A binder for this site on ribosomal RNA-processing protein 8 from Amorphochlora amoebiformis faces a mixed chemical problem. The surface is built largely from β-strands, with aromatic and aliphatic side chains lying among charged ones, so a partner must cover the nonpolar groups without stripping water from charges it cannot compensate. All structures and binding effects described here are computed, and none has been measured.

The target sequence is: MLVIDPFRRSRQHNQAMQKKVESVGGADVVTSMSVLNVLPTDSDCLDHIRVCWKAAKPNGLVFFKVWAGSWPMRGTGQGQIHKSKNIWQNNRWASEFKWMITKVFGKNALIFIENNLNLIVVKKAL

The starting nanobody is: QVQLVESGGGLVQAGGSLRLSCAASGSISDVFAMGWYRQAPGKQRELVAAIIASDGIIYADSVKGRFTLSRDNAKNTVYLQMNSLKPEDTAVYYCNVTLRDSYWGQGTQVTVSS

Predicted complex (target, then binder):
């Protein structure tokens, strides 16, 4: 299993773990926890999704968990700096990331969205 | 921490059935997925079936229609009903629970003789 978190782990650690996973053909499970919701641009989100895609085996599962904000901003898609200094939140539902995940993983990938958990689960195609 | 207790493996003739169970305990609030993987000798571990939180069940193409994954929420237990077993289903079957981290059972051997 591989956890991808560019904000809580060093760049050097993330690169070393990615190289190790690539050497064994990818991970069975990849998790991305509260990463997409703090990225300020769609380009940054796509770059992160590409890292997760590369880390997963064919038929591997990738989990994207986001925070959609709190009332009244929850799910509005209106971005702001929230609570901690310099922490961006885009306040999006998980479903708002689907088009980017589809773009990276392709049309043949299976995508499940759990509305109440703000979770996206992707099975990487062959 | 999460503890997993697997049971139900064994030896069976082709065409037979087995039921695997996996009971989870410990810090299991907000589980993302529970399910089963398998690894045959000399092969990479592969997903067999997973239940996504409160929605959706994923099956490997090779087991669709033959295997059924179910969940008993009261016991925090998932069951894999394996029907119409084939020799190619022979593998060690591993339970998996995914939250922030993934947790794996010790594995249970399933052997299908022709």
């Amino acid at each position: 299993m591989l956890v991808i978190d560019p904000f809580r782990r060093s760049r050097q650690h993330n690169q070393a773990m990615q190289k190790k996973v690539e050497s064994v053909g990818g991970a069975d499970v990849v998790t991305s926890m509260s990463v997409l919701n703090v990225l300020p641009t769609d380009s940054d989100c796509l770059d992160h999704i590409r890292v997760c895609w590369k880390a997963a085996k064919p038929n591997g599962l990738v989990f994207f968990k986001v925070w959609a904000g709190s009332w009244p901003m929850r799910g509005t898609g209106q971005g702001q700096i929230h609570k901690s200094k310099n922490i961006w939140q885009n306040n999006r539902w998980a479903s708002e990331f689907k088009w980017m995940i589809t773009k990276v993983f392709g049309k043949n990938a299976l995508i499940f969205i759990e509305n109440n958990l703000n979770l996206i689960v992707v099975k990487k195609a062959l | 921490q999460v503890q997993l207790v697997e049971s139900g493996g064994g030896l069976v003739q082709a065409g037979g059935s087995l039921r695997l169970s996996c009971a989870a305990s410990g810090s299991i609030s907000d589980v993302f997925a529970m399910g089963w993987y398998r690894q045959a000798p000399g092969k990479q571990r592969e997903l067999v079936a997973a239940i996504i939180a409160s929605d959706g069940i994923i099956y490997a193409d090779s087991v669709k229609g033959r295997f059924t994954l179910s969940r008993d929420n009261a016991k925090n237990t998932v069951y894999l009903q394996m029907n119409s077993l084939k020799p190619e289903d022979t593998a060690v079957y591993y339970c998996n629970v995914t939250l922030r981290d993934s947790y794996w059972g010790q594995g249970t051997q399933v052997t299908v003789s022709s």

Numbering runs sequentially along each chain rather than following an antibody scheme. Substitutions are always in the binder, and each candidate is made from and compared with the reference, the best design up to that point, initially the starting nanobody.

The first candidate is S54T+L99E+S102Y. In CDR2, S54 hydrogen-bonds to target E114, while in CDR3, L99 grazes target T31 and S102 rests on target M1. Computed binding goes down sharply, and no reliable pose emerges. The new charge or the bulky ring may be responsible, but the effects cannot be separated.

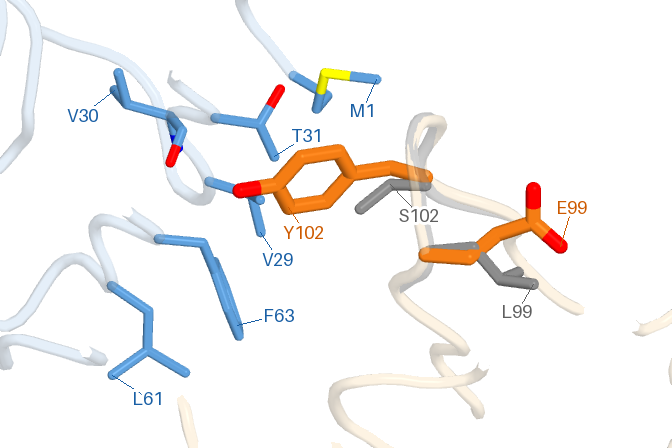
S102Y and L99E, overlaid on the reference pose near target M1 and T31, with old side chains gray, new ones orange and target residues blue. Here and below, any dashes link polar atoms that lie close in one sampled model; the text counts only contacts that most of the models share.

In G56E+T98V, the CDR2 glycine lies at the edge of target F112 and the CDR3 threonine packs against target F63. Computed binding goes down. The nanobody adopts another pose, with E56 on target F63 and V98 just reaching target I111. Repulsion between the new carboxylate and target E114 is a plausible cause, though untested alone.

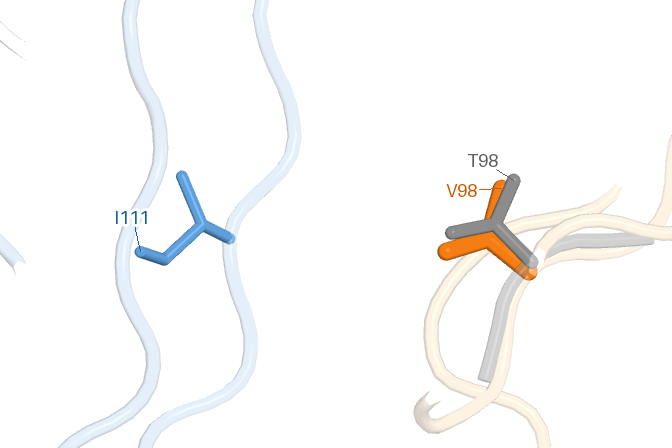
T98V beside target I111, with the old binder overlaid on the new pose.

I58P replaces a CDR2 side chain that lies against target F112 and K123. This one substitution sends computed binding far down and leaves the pose uncertain. Proline has less reach than isoleucine and no backbone NH, so it probably compromises both the packing and the local fold.

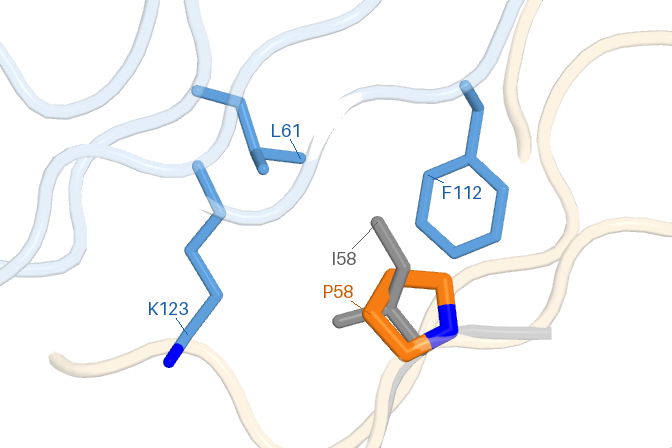
I58P, overlaid on the reference pose near target F112 and K123.

F32Y+S54F alters the serine bonded to target E114 together with a CDR1 ring that contacts target M33, F63, K65 and L119. Computed binding goes down steeply, with no dependable model of the complex. Phenylalanine cannot supply the serine's hydrogen bond, and the tyrosine hydroxyl may be costly to bury.

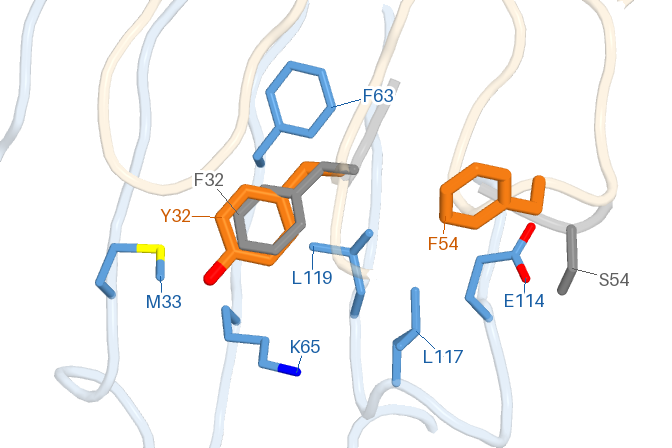
F32Y and S54F, overlaid on the reference pose near target M33, F63, K65, E114 and L119.

I52H concerns the CDR2 isoleucine packed against target E114 and V121. The result is a large drop in computed binding. No trustworthy pose is found, perhaps because a flat, polar ring is a poor substitute for an aliphatic group beside valine.

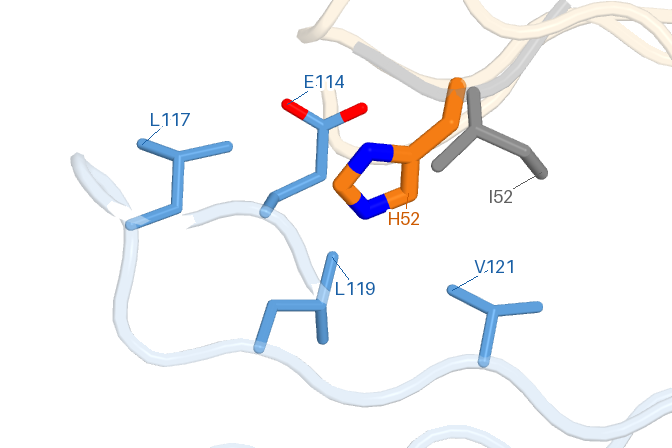
I52H, overlaid on the reference pose near target E114 and V121.

A33P changes a small CDR1 residue in contact with target F63. Computed binding goes down a long way, and the nanobody cannot be placed with confidence. Proline may distort the backbone that also positions the neighbouring binder F32.

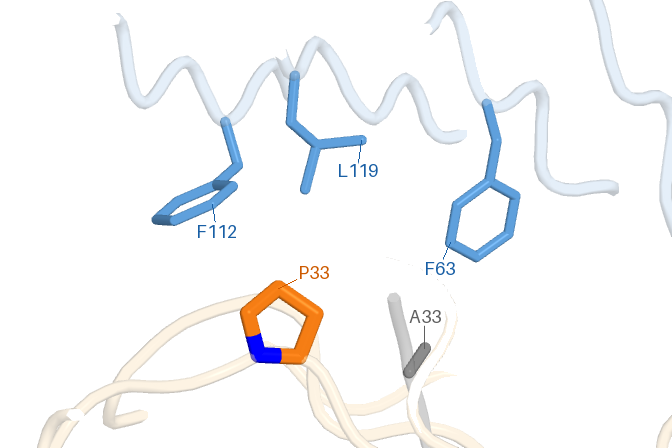
A33P with target F63, F112 and L119.

D101G removes the CDR3 side chain resting on target M1. Computed binding holds roughly level, and the reference is retained. Glycine only brushes that methionine and binder R100 loses its packing on target M33, which suggests that these contacts contribute little here.

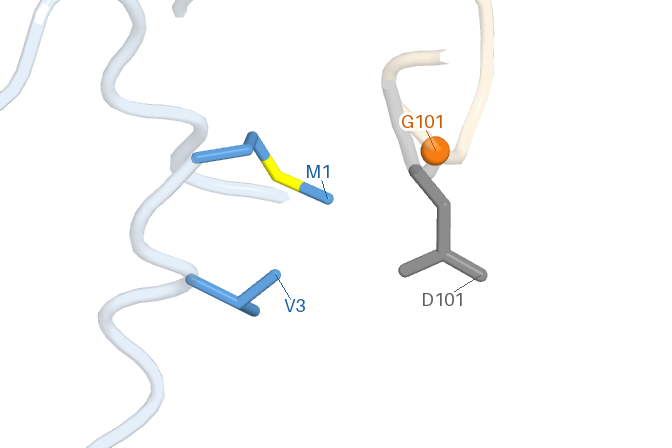
D101G with target M1 and V3.

F32Y+T98F+D101L alters two residues that meet target F63, along with the aspartate on target M1. Computed binding goes down heavily, and no credible pose remains. Two enlarged side chains might crowd the same target ring, although neither is tested separately.

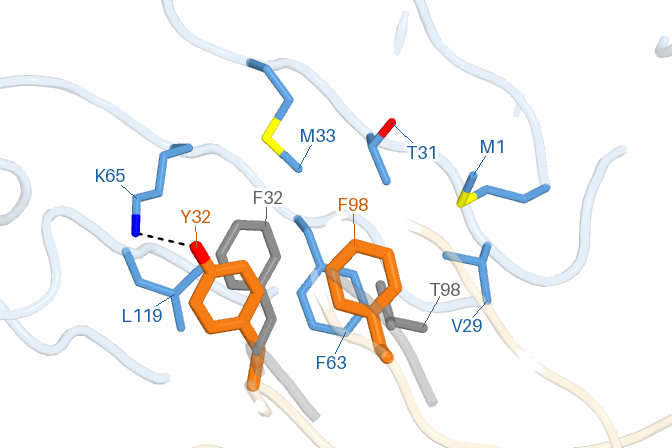
F32Y and T98F with target M33, F63, K65 and L119.

F32D+S54W+I57L replaces the ring on the target's M33 and F63 patch, the serine paired with target E114, and an isoleucine skimming target F112. Here computed binding goes far down, without a well-defined complex. A carboxylate on a largely nonpolar patch and an indole in a serine's space are both likely liabilities.

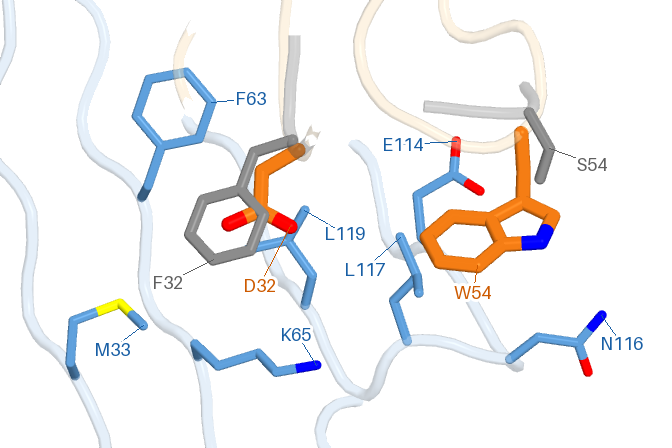
F32D and S54W, overlaid on the reference pose near target M33, F63 and E114.

G56K adds a side chain to the glycine bordering target F112. Computed binding goes up, and this candidate becomes the reference. The lysine packs on target F112 and forms a salt bridge with target E114, while binder I52 loses its contact with that glutamate. Lysine seems suited to both neighbours, offering methylene groups to the ring and a positive charge to the acid. This also fits the earlier decline with a glutamate here.

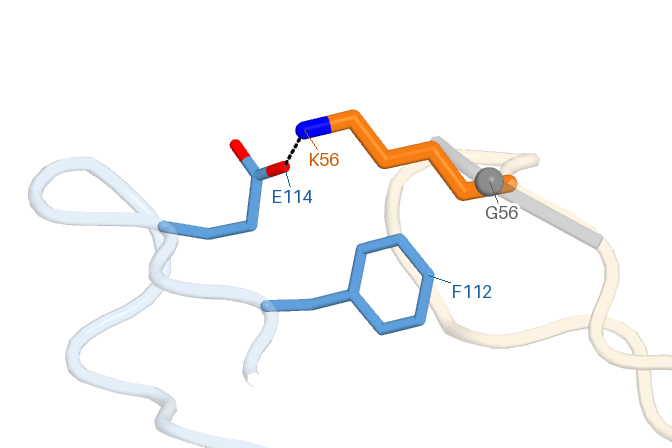
G56K with target F112 and E114.

R100K+D101E+S102L rewrites three CDR3 positions. R100 packs on target M33 and makes a backbone hydrogen bond to target T31, despite lying near the like charge of target R8, and the other two residues touch target M1. Computed binding goes down. K100 keeps only the M33 contact, E101 scarcely reaches target M1, and L102 covers target M1 and V29. Binder F32 also loses target L119, and binder W104 loses target D28, so a small rearrangement may cost more than the leucine gains.

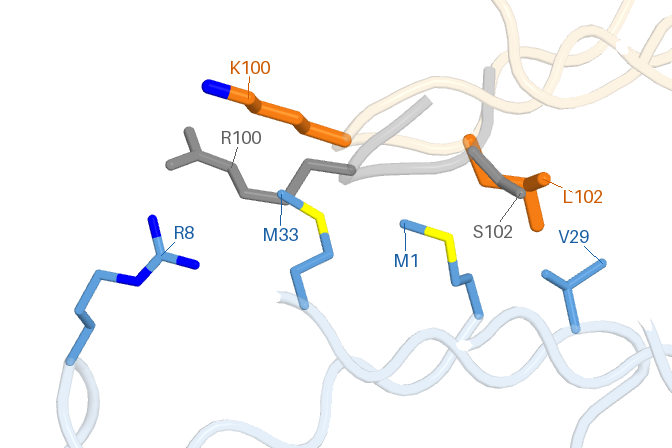
R100K and S102L with target M1, R8, V29 and M33.

S54A+D101N+S102G removes the hydroxyl bonded to target E114 and changes both residues on target M1. There is a large fall in computed binding, and the pose is unresolved. Since position 101 tolerates glycine, the missing hydroxyl or a looser backbone at 102 is the likelier cause.

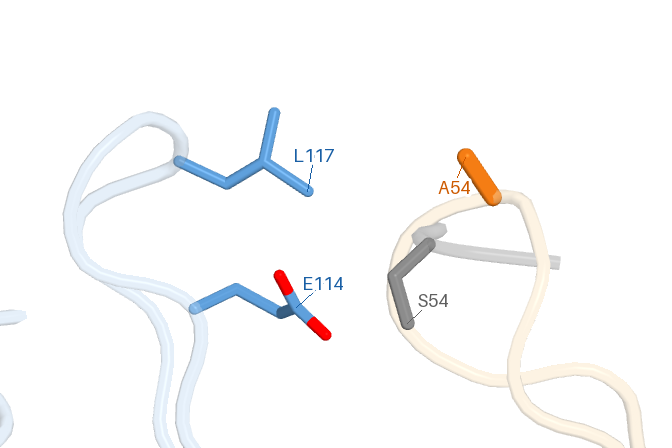
S54A, overlaid on the reference pose near target E114 and L117.

F32L+S54T+L99I makes conservative changes to the ring on the target's M33 and F63 patch, the serine at target E114 and the leucine grazing target T31. Computed binding is essentially unchanged, so none is kept. L32 retains target M33, F63 and K65 but not L119, T54 only skims target E114, L117 and L119, and I99 has no persistent partner. The salt bridge from binder K56 also disappears. The contacts do not explain why these losses cost so little, but S54T alone seems unlikely to account for the first candidate's decline.

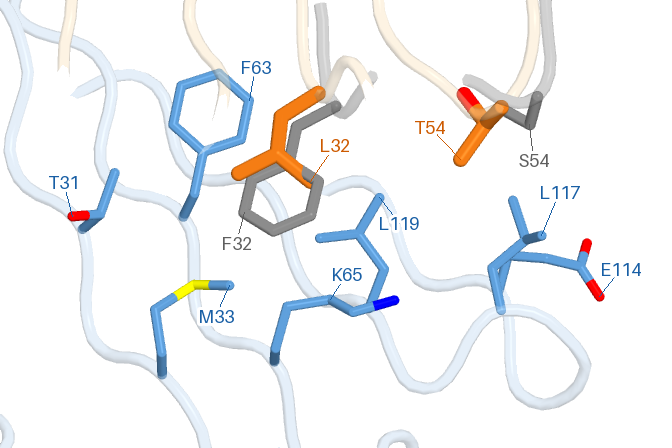
F32L and S54T with target M33, F63, K65 and E114.

S54F+T98L+R100L places hydrophobic residues where polar ones meet target E114, F63, and T31 and M33, respectively. Computed binding goes down markedly. In a different pose, F54 has no stable contact, L98 lies on target F112, and L100 lies on target N108 and L110. The original polar groups may help to fix the nanobody's orientation.

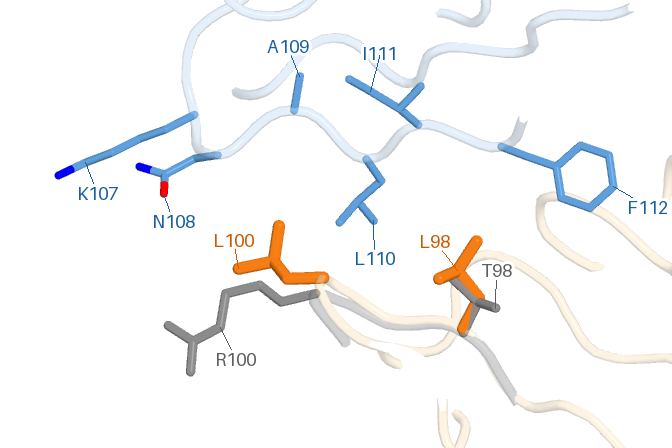
R100L and T98L with target N108, L110 and F112, the old binder overlaid on the new pose.

F32L+I52L changes the ring contacting target M33, F63, K65 and L119, and the isoleucine now packed on target F112 and V121. With this pair computed binding goes up, and both substitutions enter the reference. L32 keeps those partners except K65, while L52 adds target E114 to its own. Leucine's different branching probably fits position 52 better while remaining aliphatic, though the gain belongs to the pair.

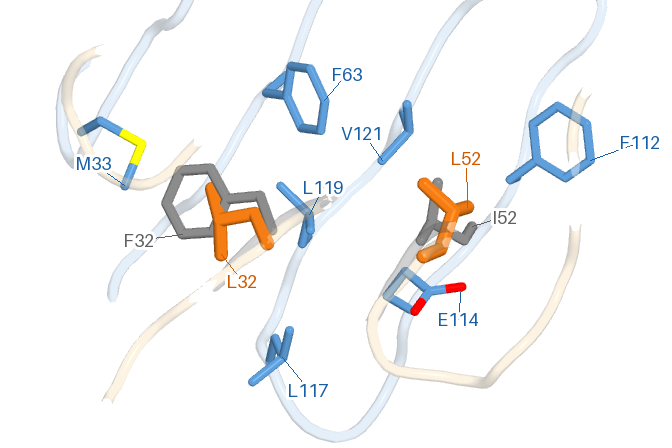
F32L and I52L with target M33, F63, F112, E114, L119 and V121.

L32F+D101E+S102P restores the ring where leucine touches target M33, F63 and L119, and alters the two residues on target M1. Computed binding goes up, making this the new reference. F32 adds target K65 and L117, E101 stays on target M1, and P102 spans target M1 and V29. Elsewhere, binder D30 reaches target L117, A53 gains a backbone hydrogen bond to target E114, and W104 meets target V29. Proline may steady CDR3 while the ring covers more surface, but their shares are unknown.

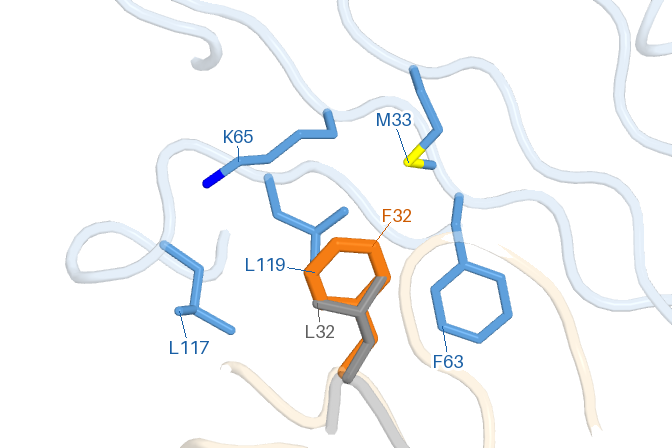
L32F with target M33, F63, K65, L117 and L119.

L52Y+R100H replaces the leucine on target F112, E114 and V121 and the arginine on target T31 and M33. Computed binding goes down sharply, leaving no convincing pose. Together with I52H, this suggests that polar rings fit position 52 poorly, although H100 may contribute.

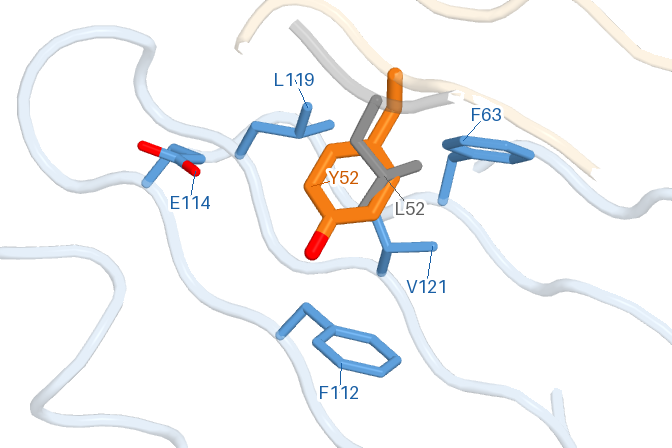
L52Y with target F112, E114 and V121.

D30G+F32L+T98V changes the aspartate on target L117, the ring beside it, and the threonine on target F63. Computed binding barely moves, and the reference stands. G30 makes no lasting contact, L32 gives up target K65 and L117, and binder A53 loses its backbone hydrogen bond. V98 packs on target V29 and F63, possibly compensating. Its tolerance here points toward G56E as the cause of the earlier change of pose.

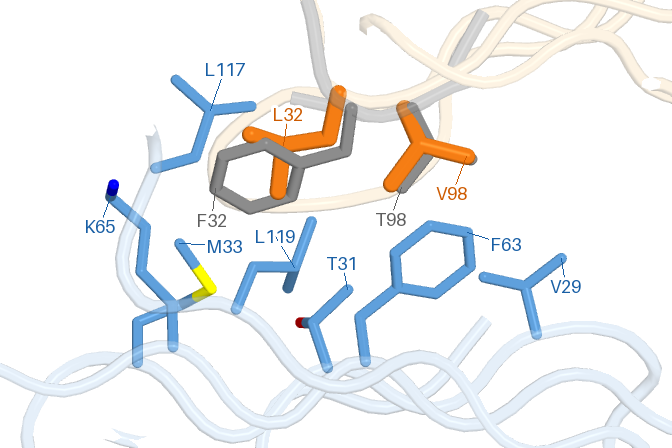
F32L and T98V with target V29, M33, F63 and L119.

The best design overall therefore carries I52L+G56K+D101E+S102P. Its computed binding is far above that of the starting nanobody, and its interface is predicted with confidence.

Its sequence is: QVQLVESGGGLVQAGGSLRLSCAASGSISDVFAMGWYRQAPGKQRELVAAILASDKIIYADSVKGRFTLSRDNAKNTVYLQMNSLKPEDTAVYYCNVTLREPYWGQGTQVTVSS

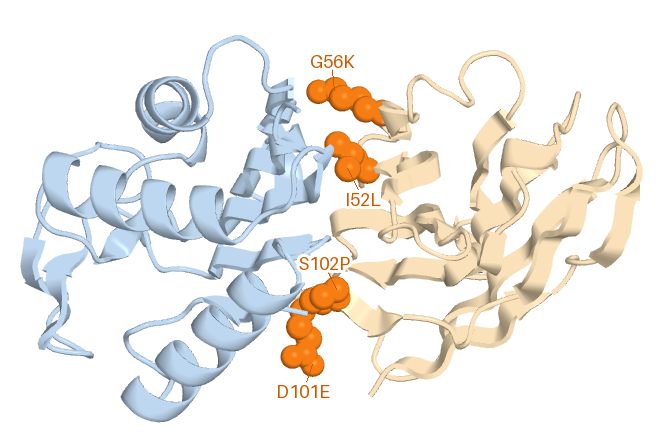
The whole final complex, with the target pale blue, the binder pale orange and the side chains that differ from the start as orange spheres.

The predictions favor a binder that covers the target's hydrophobic strands and supplies polar partners at their margin. Around target F63, they favor phenylalanine or leucine at binder position 32, alanine at 33, and threonine or valine at 98. Around target F112 and V121, they favor aliphatic residues, with leucine at 52 and isoleucine at 58. Target E114 is best served in these models by lysine at 56 and serine at 54, with threonine at 54 tolerated in one combination. In CDR3, the favored combination keeps arginine at 100 and puts proline at 102 against target M1 and V29, while position 101 appears more permissive. The framework completes the modelled interface through binder Y37, R45 and W104 at target D28, and binder L47 at target L61, although these positions are never varied.

The predictions argue against proline at 33 or 58 and histidine at 52. On weaker evidence from combined substitutions, they also disfavor tyrosine at 32 or 52, acids at 32 or 56, bulky side chains at 54 or 98, and replacing the arginine at 100.